The target is a pirin family protein. Its binding site is built from strands and their connecting loops, with a histidine-rich stretch beside a group of aromatic side chains.

Target sequence: MIRIQRADERYPGGDPAAGIDTRHAFSFGPHYDPDNLRFGSLIACNEERLAPGAGFDEHPHSHTEIVTWVVEGELTHRDSTGRATLVRAGDLQHLSAAAGVRHVERNDADAPLTFVQMWLAPLSFGGEPAYEVVRGDGGDLAYELPGATLRVHRLKSGERAPLPDADFVYAHVTRGTVRLGTEELTPGDAARTTDEKGLDLLATGDAEVLVWEMRRAF

The starting design is a minibinder of 66 residues: SEEELIEKGEKVIKEFAKEHGYELIQILLLDDGLGDFDLVALAKDGDIIKFLRWTVYKNGTIILPR

Predicted starting complex, target first:
Amino acid sequence: MIRIQRADERYPGGDPAAGIDTRHAFSFGPHYDPDNLRFGSLIACNEERLAPGAGFDEHPHSHTEIVTWVVEGELTHRDSTGRATLVRAGDLQHLSAAAGVRHVERNDADAPLTFVQMWLAPLSFGGEPAYEVVRGDGGDLAYELPGATLRVHRLKSGERAPLPDADFVYAHVTRGTVRLGTEELTPGDAARTTDEKGLDLLATGDAEVLVWEMRRAF
Amino acid sequence: SEEELIEKGEKVIKEFAKEHGYELIQILLLDDGLGDFDLVALAKDGDIIKFLRWTVYKNGTIILPR
Repeated sequence: MIRIQRADERYPGGDPAAGIDTRHAFSFGPHYDPDNLRFGSLIACNEERLAPGAGFDEHPHSHTEIVTWVVEGELTHRDSTGRATLVRAGDLQHLSAAAGVRHVERNDADAPLTFVQMWLAPLSFGGEPAYEVVRGDGGDLAYELPGATLRVHRLKSGERAPLPDADFVYAHVTRGTVRLGTEELTPGDAARTTDEKGLDLLATGDAEVLVWEMRRAF
Repeated sequence: SEEELIEKGEKVIKEFAKEHGYELIQILLLDDGLGDFDLVALAKDGDIIKFLRWTVYKNGTIILPR
């Protein structure tokens, strides 16, 4: 099964007066659809646009894997352990909340910040909070969680990226245009595939796509 | 307080799961940093996996799963 969610079908969120523009792929807060609560273990995929000086004050997470991909600009992350980190365009961060963590996420720069933050239900519970940043080198990137793998594809026009043969695949376009079969996907569009094989993405211009491969566990 | 609201929401979820005979696996806290949050119950009804979502508002209102 293949389903497409277009960028304009996302739920608006954030706080525009505070310089925070959020687009939710899944139900959150006042935006509720019982048929759109998750896909596989993915329970959120939020595009965030933060004006200079905007950000999210200290807030908690628990029992959630939080993976962030910075598209443009730089993100300041501080957590309850006192660790402060800059995460720049092309970097990925992973925060494993475990029983609980608090963190701050802000744009302390003087230019716009765009990032995609993805929340996954973990396969197992327990352990300690953990934090990791993977610094990109401008090429493709892979990041593995128990039961799920994120791949970031940076494609030149005419290049193909295979979609995994997996229980659940979630593909989110951050830049440019790709084609899945007869469907053209542009920035903010996502494809959700269940039990598909032999699929690929064809870049019809230079593109960047986030691809989650997820094992059936939920 | 935020901690009190989280505890209140968790109590509501545990009672809901007990009332429906669900096996509660875990409660996930989803907070976007803007003062309201969702709690997700990962639960089993027999062999069926359920993701049940409550929204908790700053004023203490809890919206039940829909």

The binder's first strand meets target P60 to H63, and the loop after it reaches target F28, F56 and H59. Its second and third strands cover target G29, R38, I43, F125 and F218. Every structure and outcome here comes from computational prediction, and nothing has been measured in an assay. Each step is compared with the reference, the best design up to that point.

Step 1 makes R66H at the binder's C-terminus, where the arginine only grazes target Y32 and P34. The ranking is essentially unchanged, and the starting design remains the reference. Histidine also just brushes target Y32, so neither residue seems to contribute much.

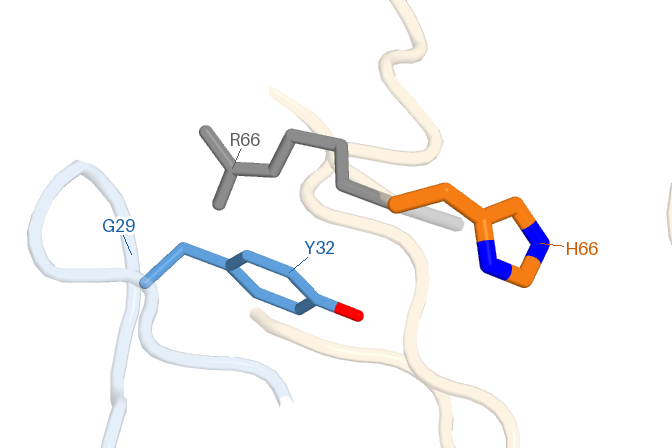
R66H near target G29 and Y32, with the old side chain in gray, the new one in orange and target residues in blue. Only one of the repeated predictions is pictured each time, with dashes for its possible hydrogen bonds; the discussion ignores those that don't recur across predictions.

Step 2 makes L30N in the first strand, where the leucine rests against target I43 and W119. Predicted affinity rises, and this design becomes the reference. The asparagine keeps contact with W119 and hydrogen-bonds to target H61 and T64, while binder D31 gains a backbone hydrogen bond with target P60. The amide probably satisfies polar groups that leucine cannot.

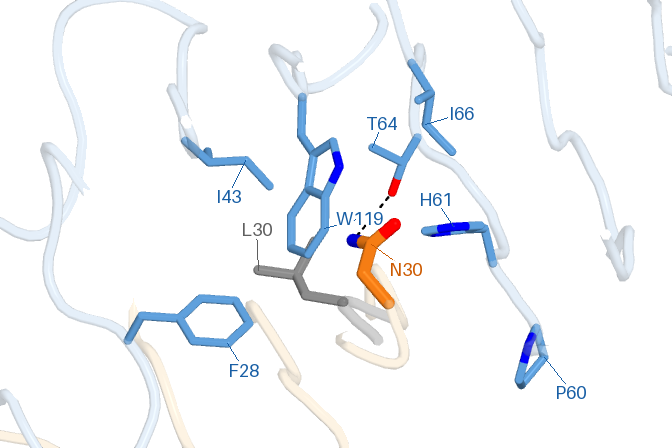
L30N with target I43, H61, T64 and W119.

Step 3 combines D32M, I49V and Y57F. In the reference, D32 touches target F28, I49 touches target F218, and Y57 lies on target P30 while hydrogen-bonding to the neighboring G29 backbone. The variant ranks lower and is dropped. Methionine reaches only F28, valine retains F218, and phenylalanine loses the hydrogen bond and most of the P30 contact. Binder R53 also loses its bonds to the backbone of target L37 and I43. These polar losses may explain the decline, though no mutation can be singled out.

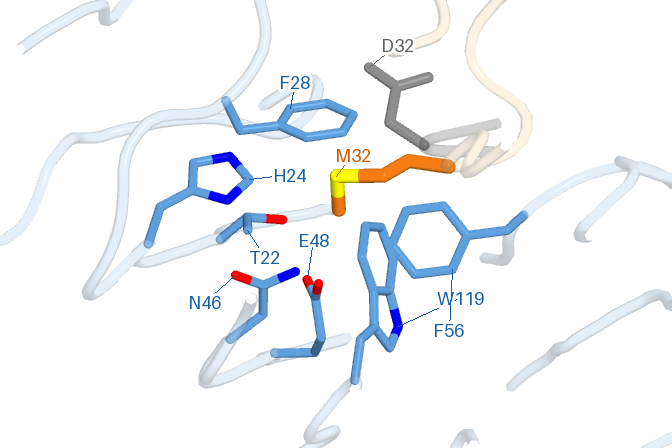
D32M with target T22, H24, F28, F56 and W119.

Step 4 alters the first strand with I27T, L29S and N30Y. I27 skims target S62 and H63, L29 touches target P60 and pairs with the S62 backbone, and N30 bonds to target H61 and T64. Predicted affinity falls sharply. The serine adds hydrogen bonds to S62, but the tyrosine lies against target H61 and W119 without the asparagine's bonds, a plausible source of the loss.

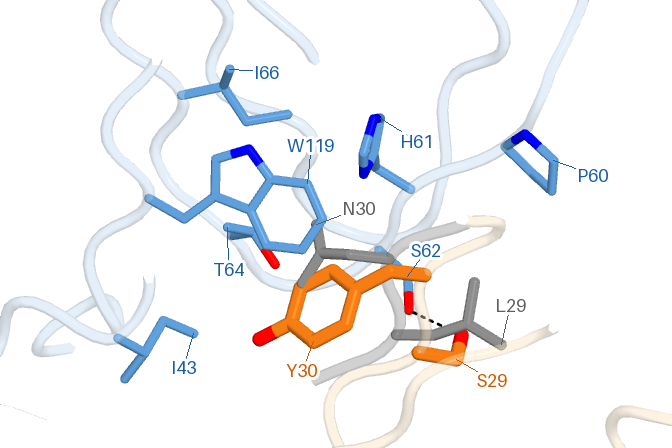
N30Y and L29S with target P60, H61, S62, T64 and W119.

Step 5 combines D31S, D32M and Y57F. The two loop aspartates contact target H59, P60 and F28, and Y57 contacts target G29 and P30. The design ranks higher, and all three mutations enter the reference. S31 keeps the backbone pairing with target P60, adds a side-chain bond to that backbone, and bonds to target H59 through its own backbone. M32 now nestles among target T22, H24, F28, F56 and W119, and F57 covers target G29 and P30. The same methionine reaches only F28 in step 3, which suggests that the serine helps the loop seat it in this largely aromatic pocket.

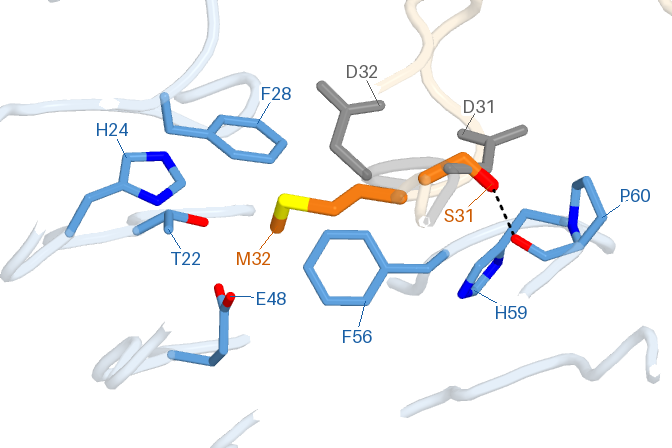
D32M and D31S with target T22, H24, F28, F56, H59 and P60.

Step 6 introduces F37Y, D38E and I63R. F37 sits on target P60, D38 sits on target F28, and I63 lightly meets target G29 and P30. Predicted affinity holds level, so the reference stands. Tyrosine and glutamate keep the old contacts, the glutamate bonds to the target G29 backbone, and the arginine bonds to the P30 backbone and touches target Y32. These additions bring no evident benefit, perhaps because binder R53 loses its bond to target L37.

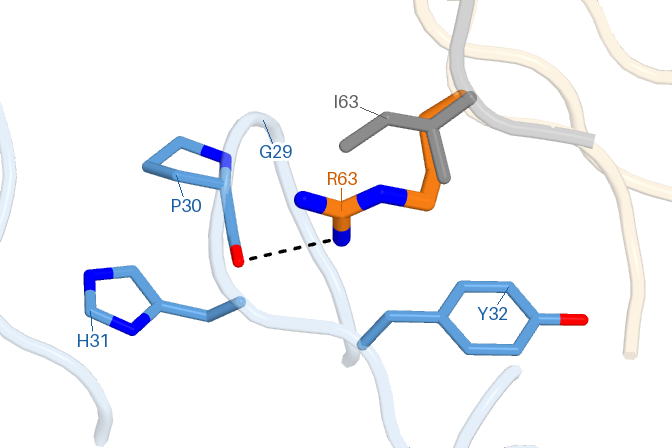
I63R with target G29, P30, H31 and Y32.

Step 7 makes L34A, shortening a loop leucine that touches target G14. This mutation is predicted to destabilize the complex greatly. Alanine has no lasting target contact, binder S31 loses its H59 bond and its side-chain bond to target P60, and binder M32 leaves target F56. The leucine may therefore brace the whole loop as well as make its own contact.

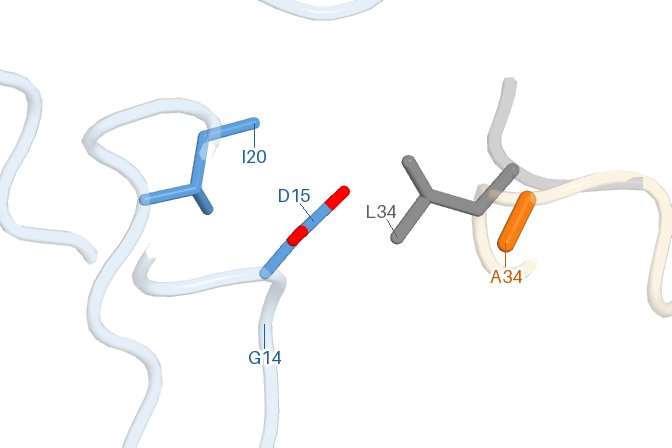
L34A with target G14, D15 and I20.

Step 8 joins A17V to F37Y and I63R. A17 lies in the helix without a regular target partner, F37 touches target P60, and I63 grazes target G29 and P30. The variant ranks about the same and is not kept. Valine stays off the target, tyrosine retains P60, and arginine bonds to the G29 backbone while contacting target P30 and Y32. As in step 6, extra contact along this target loop appears to count for little.

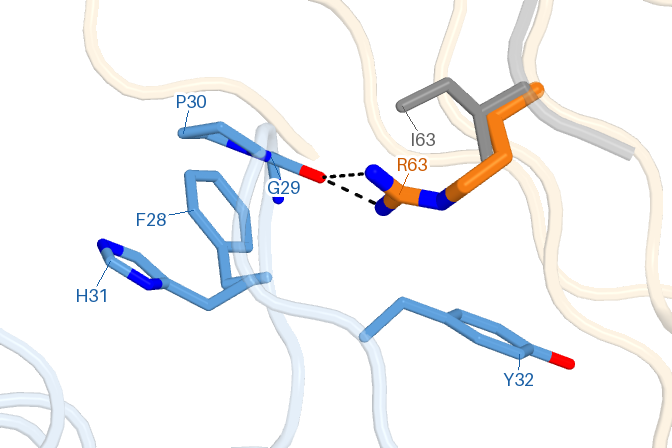
I63R with target F28, G29, P30 and Y32.

Step 9 makes N30V alone, replacing the side chain that bonds to target H61 and T64 and touches W119. The design ranks far lower. Valine still meets target T64 and W119, but it forms neither hydrogen bond and loses H61. Together with step 2, this argues that the position needs polar pairing that a hydrophobic side chain cannot supply.

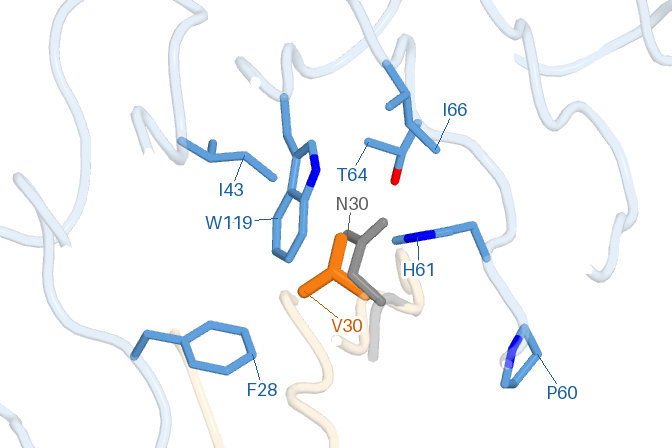
N30V with target H61, T64 and W119.

Step 10 makes S31D, restoring the starting residue where serine bonds to target H59 and P60. Predicted affinity drops steeply. Aspartate touches both and keeps the backbone pairing with P60, but lacks the serine's other bonds. Binder R53 also loses its bonds to target S27 and L37. This isolates the value of serine in the reference, probably because its hydroxyl can donate a hydrogen bond to a backbone carbonyl, which a carboxylate cannot.

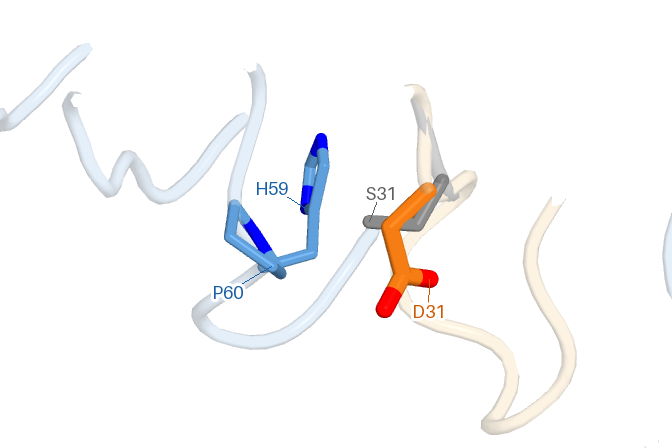
S31D with target H59 and P60.

Step 11 brings together N30S, M32D and P65L. N30 bonds to target H61 and T64, M32 fills the aromatic pocket, and P65 brushes target Y32. The combination ranks lower. Serine keeps the H61 bond without the one to T64, and aspartate touches only target F28. The leucine's added contact with target S27 and Y32 apparently cannot offset these losses.

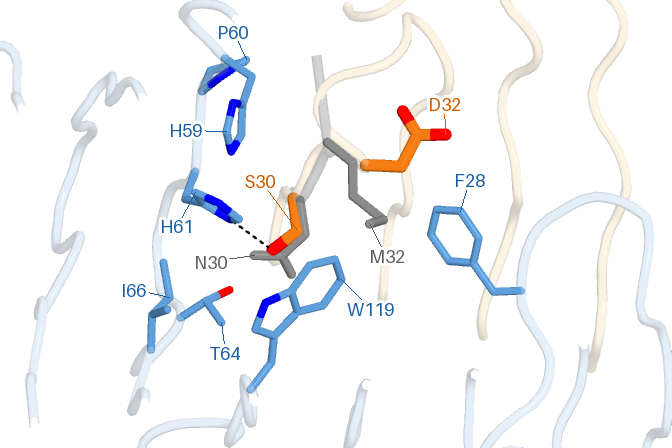
N30S and M32D with target F28, H61, T64 and W119.

Step 12 applies M32Y, F37I and F51E. M32 occupies the pocket, F37 touches target P60, and F51 lies against target R38, I43 and A121. A large fall in predicted affinity follows. The tyrosine hydrogen-bonds to target N46, E48 and Q117 but misses T22 and H24, and the isoleucine makes no stable contact. The glutamate forms a salt bridge with target R38 while giving up I43 and A121. The new polar interactions seem not to repay the lost packing and the bonds that binder S31 also loses.

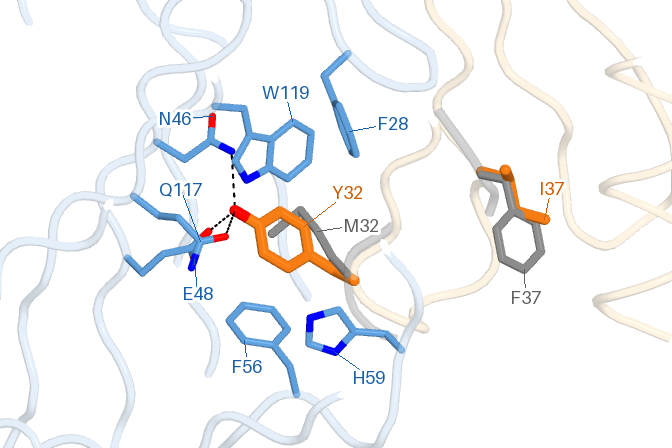
M32Y and F37I with target F28, N46, E48, F56, Q117 and W119.

Step 13 makes E2K, L28Y and I49M. E2, in the helix, touches target P60 and forms a salt bridge with target R102. L28 contacts target H63 and A121, and I49 contacts target F218. The set is predicted to destabilize the complex strongly. Lysine loses the glutamate's contacts, tyrosine shifts to target S62, H63, P122 and F125, and methionine scarcely reaches F218. Reversing the charge near R102 is one likely cost, though it cannot be separated from the others.

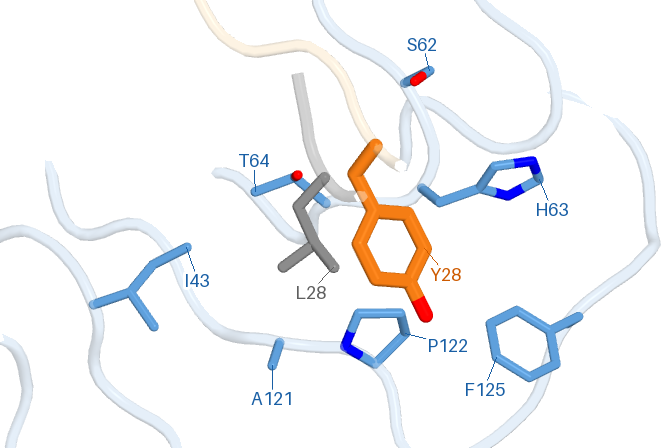
L28Y with target S62, H63, A121, P122 and F125.

Step 14 combines I25G, M32H and R53A. I25 rests on target F125, M32 is in the pocket, and R53 bonds to the backbone of target S27, L37 and I43. The variant ranks far below the reference. The binder shifts on the target, glycine and alanine hold no steady contacts, and histidine meets only target F28 and W119. Weakening separate anchors at once probably accounts for the movement.

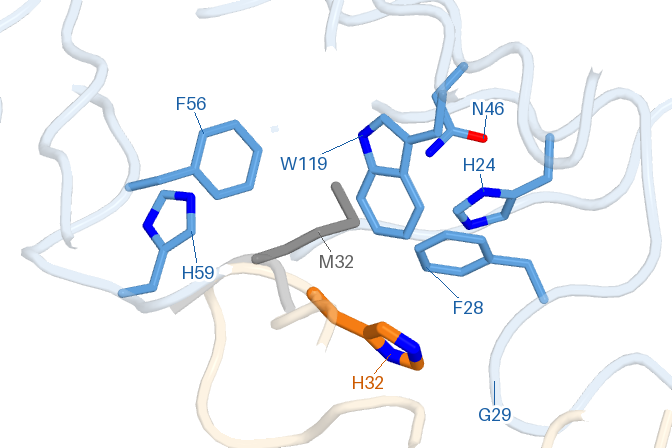
M32H with target H24, F28, F56 and W119.

Step 15 introduces L29H, M32Y and F57V. L29 meets target P60 and S62, M32 fills the pocket, and F57 covers target G29 and P30. Predicted affinity falls markedly. Histidine adds bonds to S62 but leaves P60, and valine keeps the phenylalanine's partners. Tyrosine again bonds to target N46, E48 and Q117 while binder S31 loses bonds to target H59 and P60. The repetition hints that the larger ring displaces the loop, although tyrosine is never tested alone.

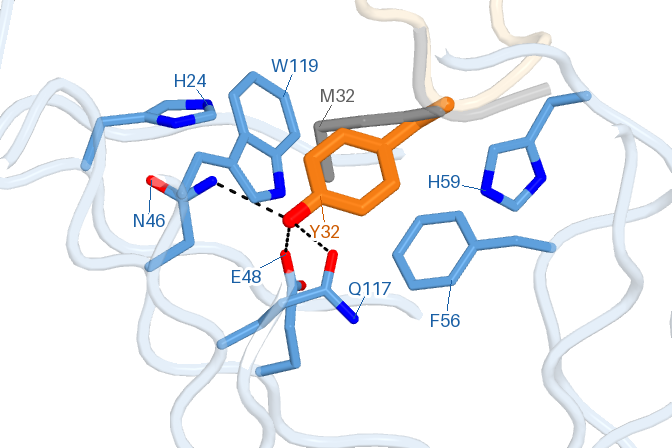
M32Y with target N46, E48, F56, Q117 and W119.

Step 16 makes L29E, M32F and D38I, at residues that contact target P60 and S62, the aromatic pocket, and target F28, respectively. The design ranks much lower. The prediction cannot place this binder reliably, so there are no trustworthy contacts to explain the result.

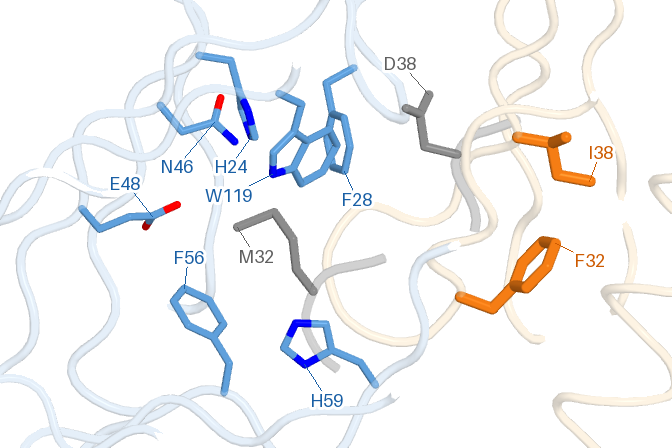
M32F and D38I, overlaid on the reference pose, with target H24, F28, F56 and W119.

Step 17 combines I6W, N30S and M32L. I6 is a helix residue with no consistent target contact, N30 bonds to target H61 and T64, and M32 spans the pocket. Predicted affinity falls. Tryptophan stays off the target, serine bonds only to H61, and leucine touches target F28, F56 and W119 without reaching T22 or H24. Serine and leucine each appear to do only part of the job, though their separate costs are unknown.

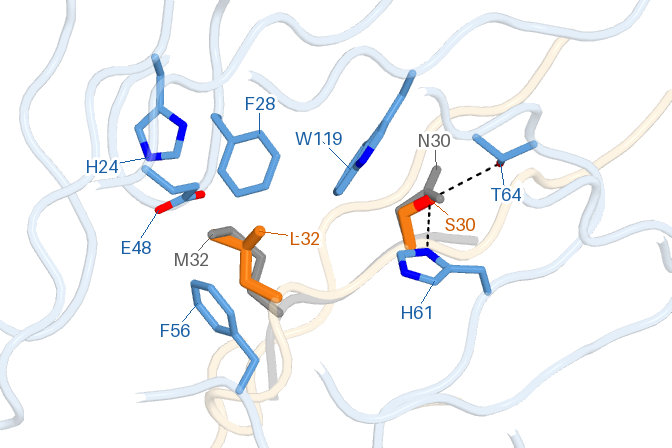
M32L and N30S with target H24, F28, F56, H61, T64 and W119.

The best design overall is the reference from step 5, carrying L30N, D31S, D32M and Y57F. It ranks far higher than the start, and its interface is predicted with confidence.

Final sequence: SEEELIEKGEKVIKEFAKEHGYELIQILLNSMGLGDFDLVALAKDGDIIKFLRWTVFKNGTIILPR

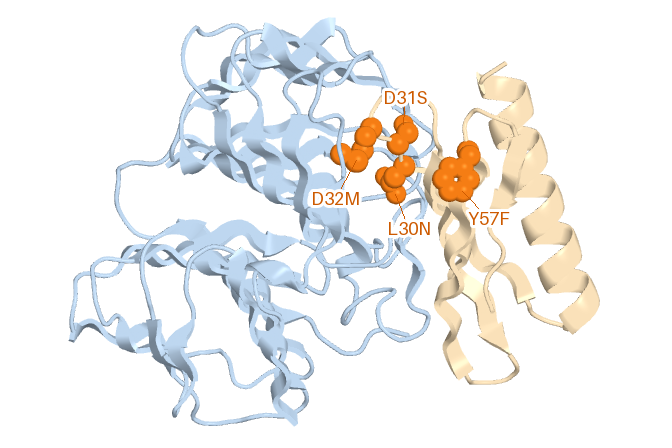
The final complex, with the target in pale blue, the binder in pale orange and the side chains that differ from the start as orange spheres.

The predictions favor a binder centered on positions 30 to 34. Position 30 does best with asparagine, which bonds to both target H61 and T64. Position 31 favors serine, a small hydrogen-bond donor beside target H59 and P60, and position 34 favors the bulk of leucine against target G14. Single mutations support each of these choices. At position 32, flexible, hydrophobic methionine is the only residue tried that reaches target T22 and H24 as well as F28, F56 and W119, although the evidence comes entirely from combined mutations.

Around that core, the favored design keeps acidic E2 paired with target R102, R53 bonded to the target backbone, and hydrophobic residues at 25, 28, 37, 49 and 51 against target F125, A121, P60, F218 and I43. Their individual contributions remain unresolved. The predictions disfavor leucine or valine at binder position 30, aspartate at 31 and alanine at 34, and every combination with a ring at 32 ranks far lower. Added contacts near target P30 and Y32 bring no clear gain, and new hydrogen bonds elsewhere are not predicted to make up for disturbing the central loop.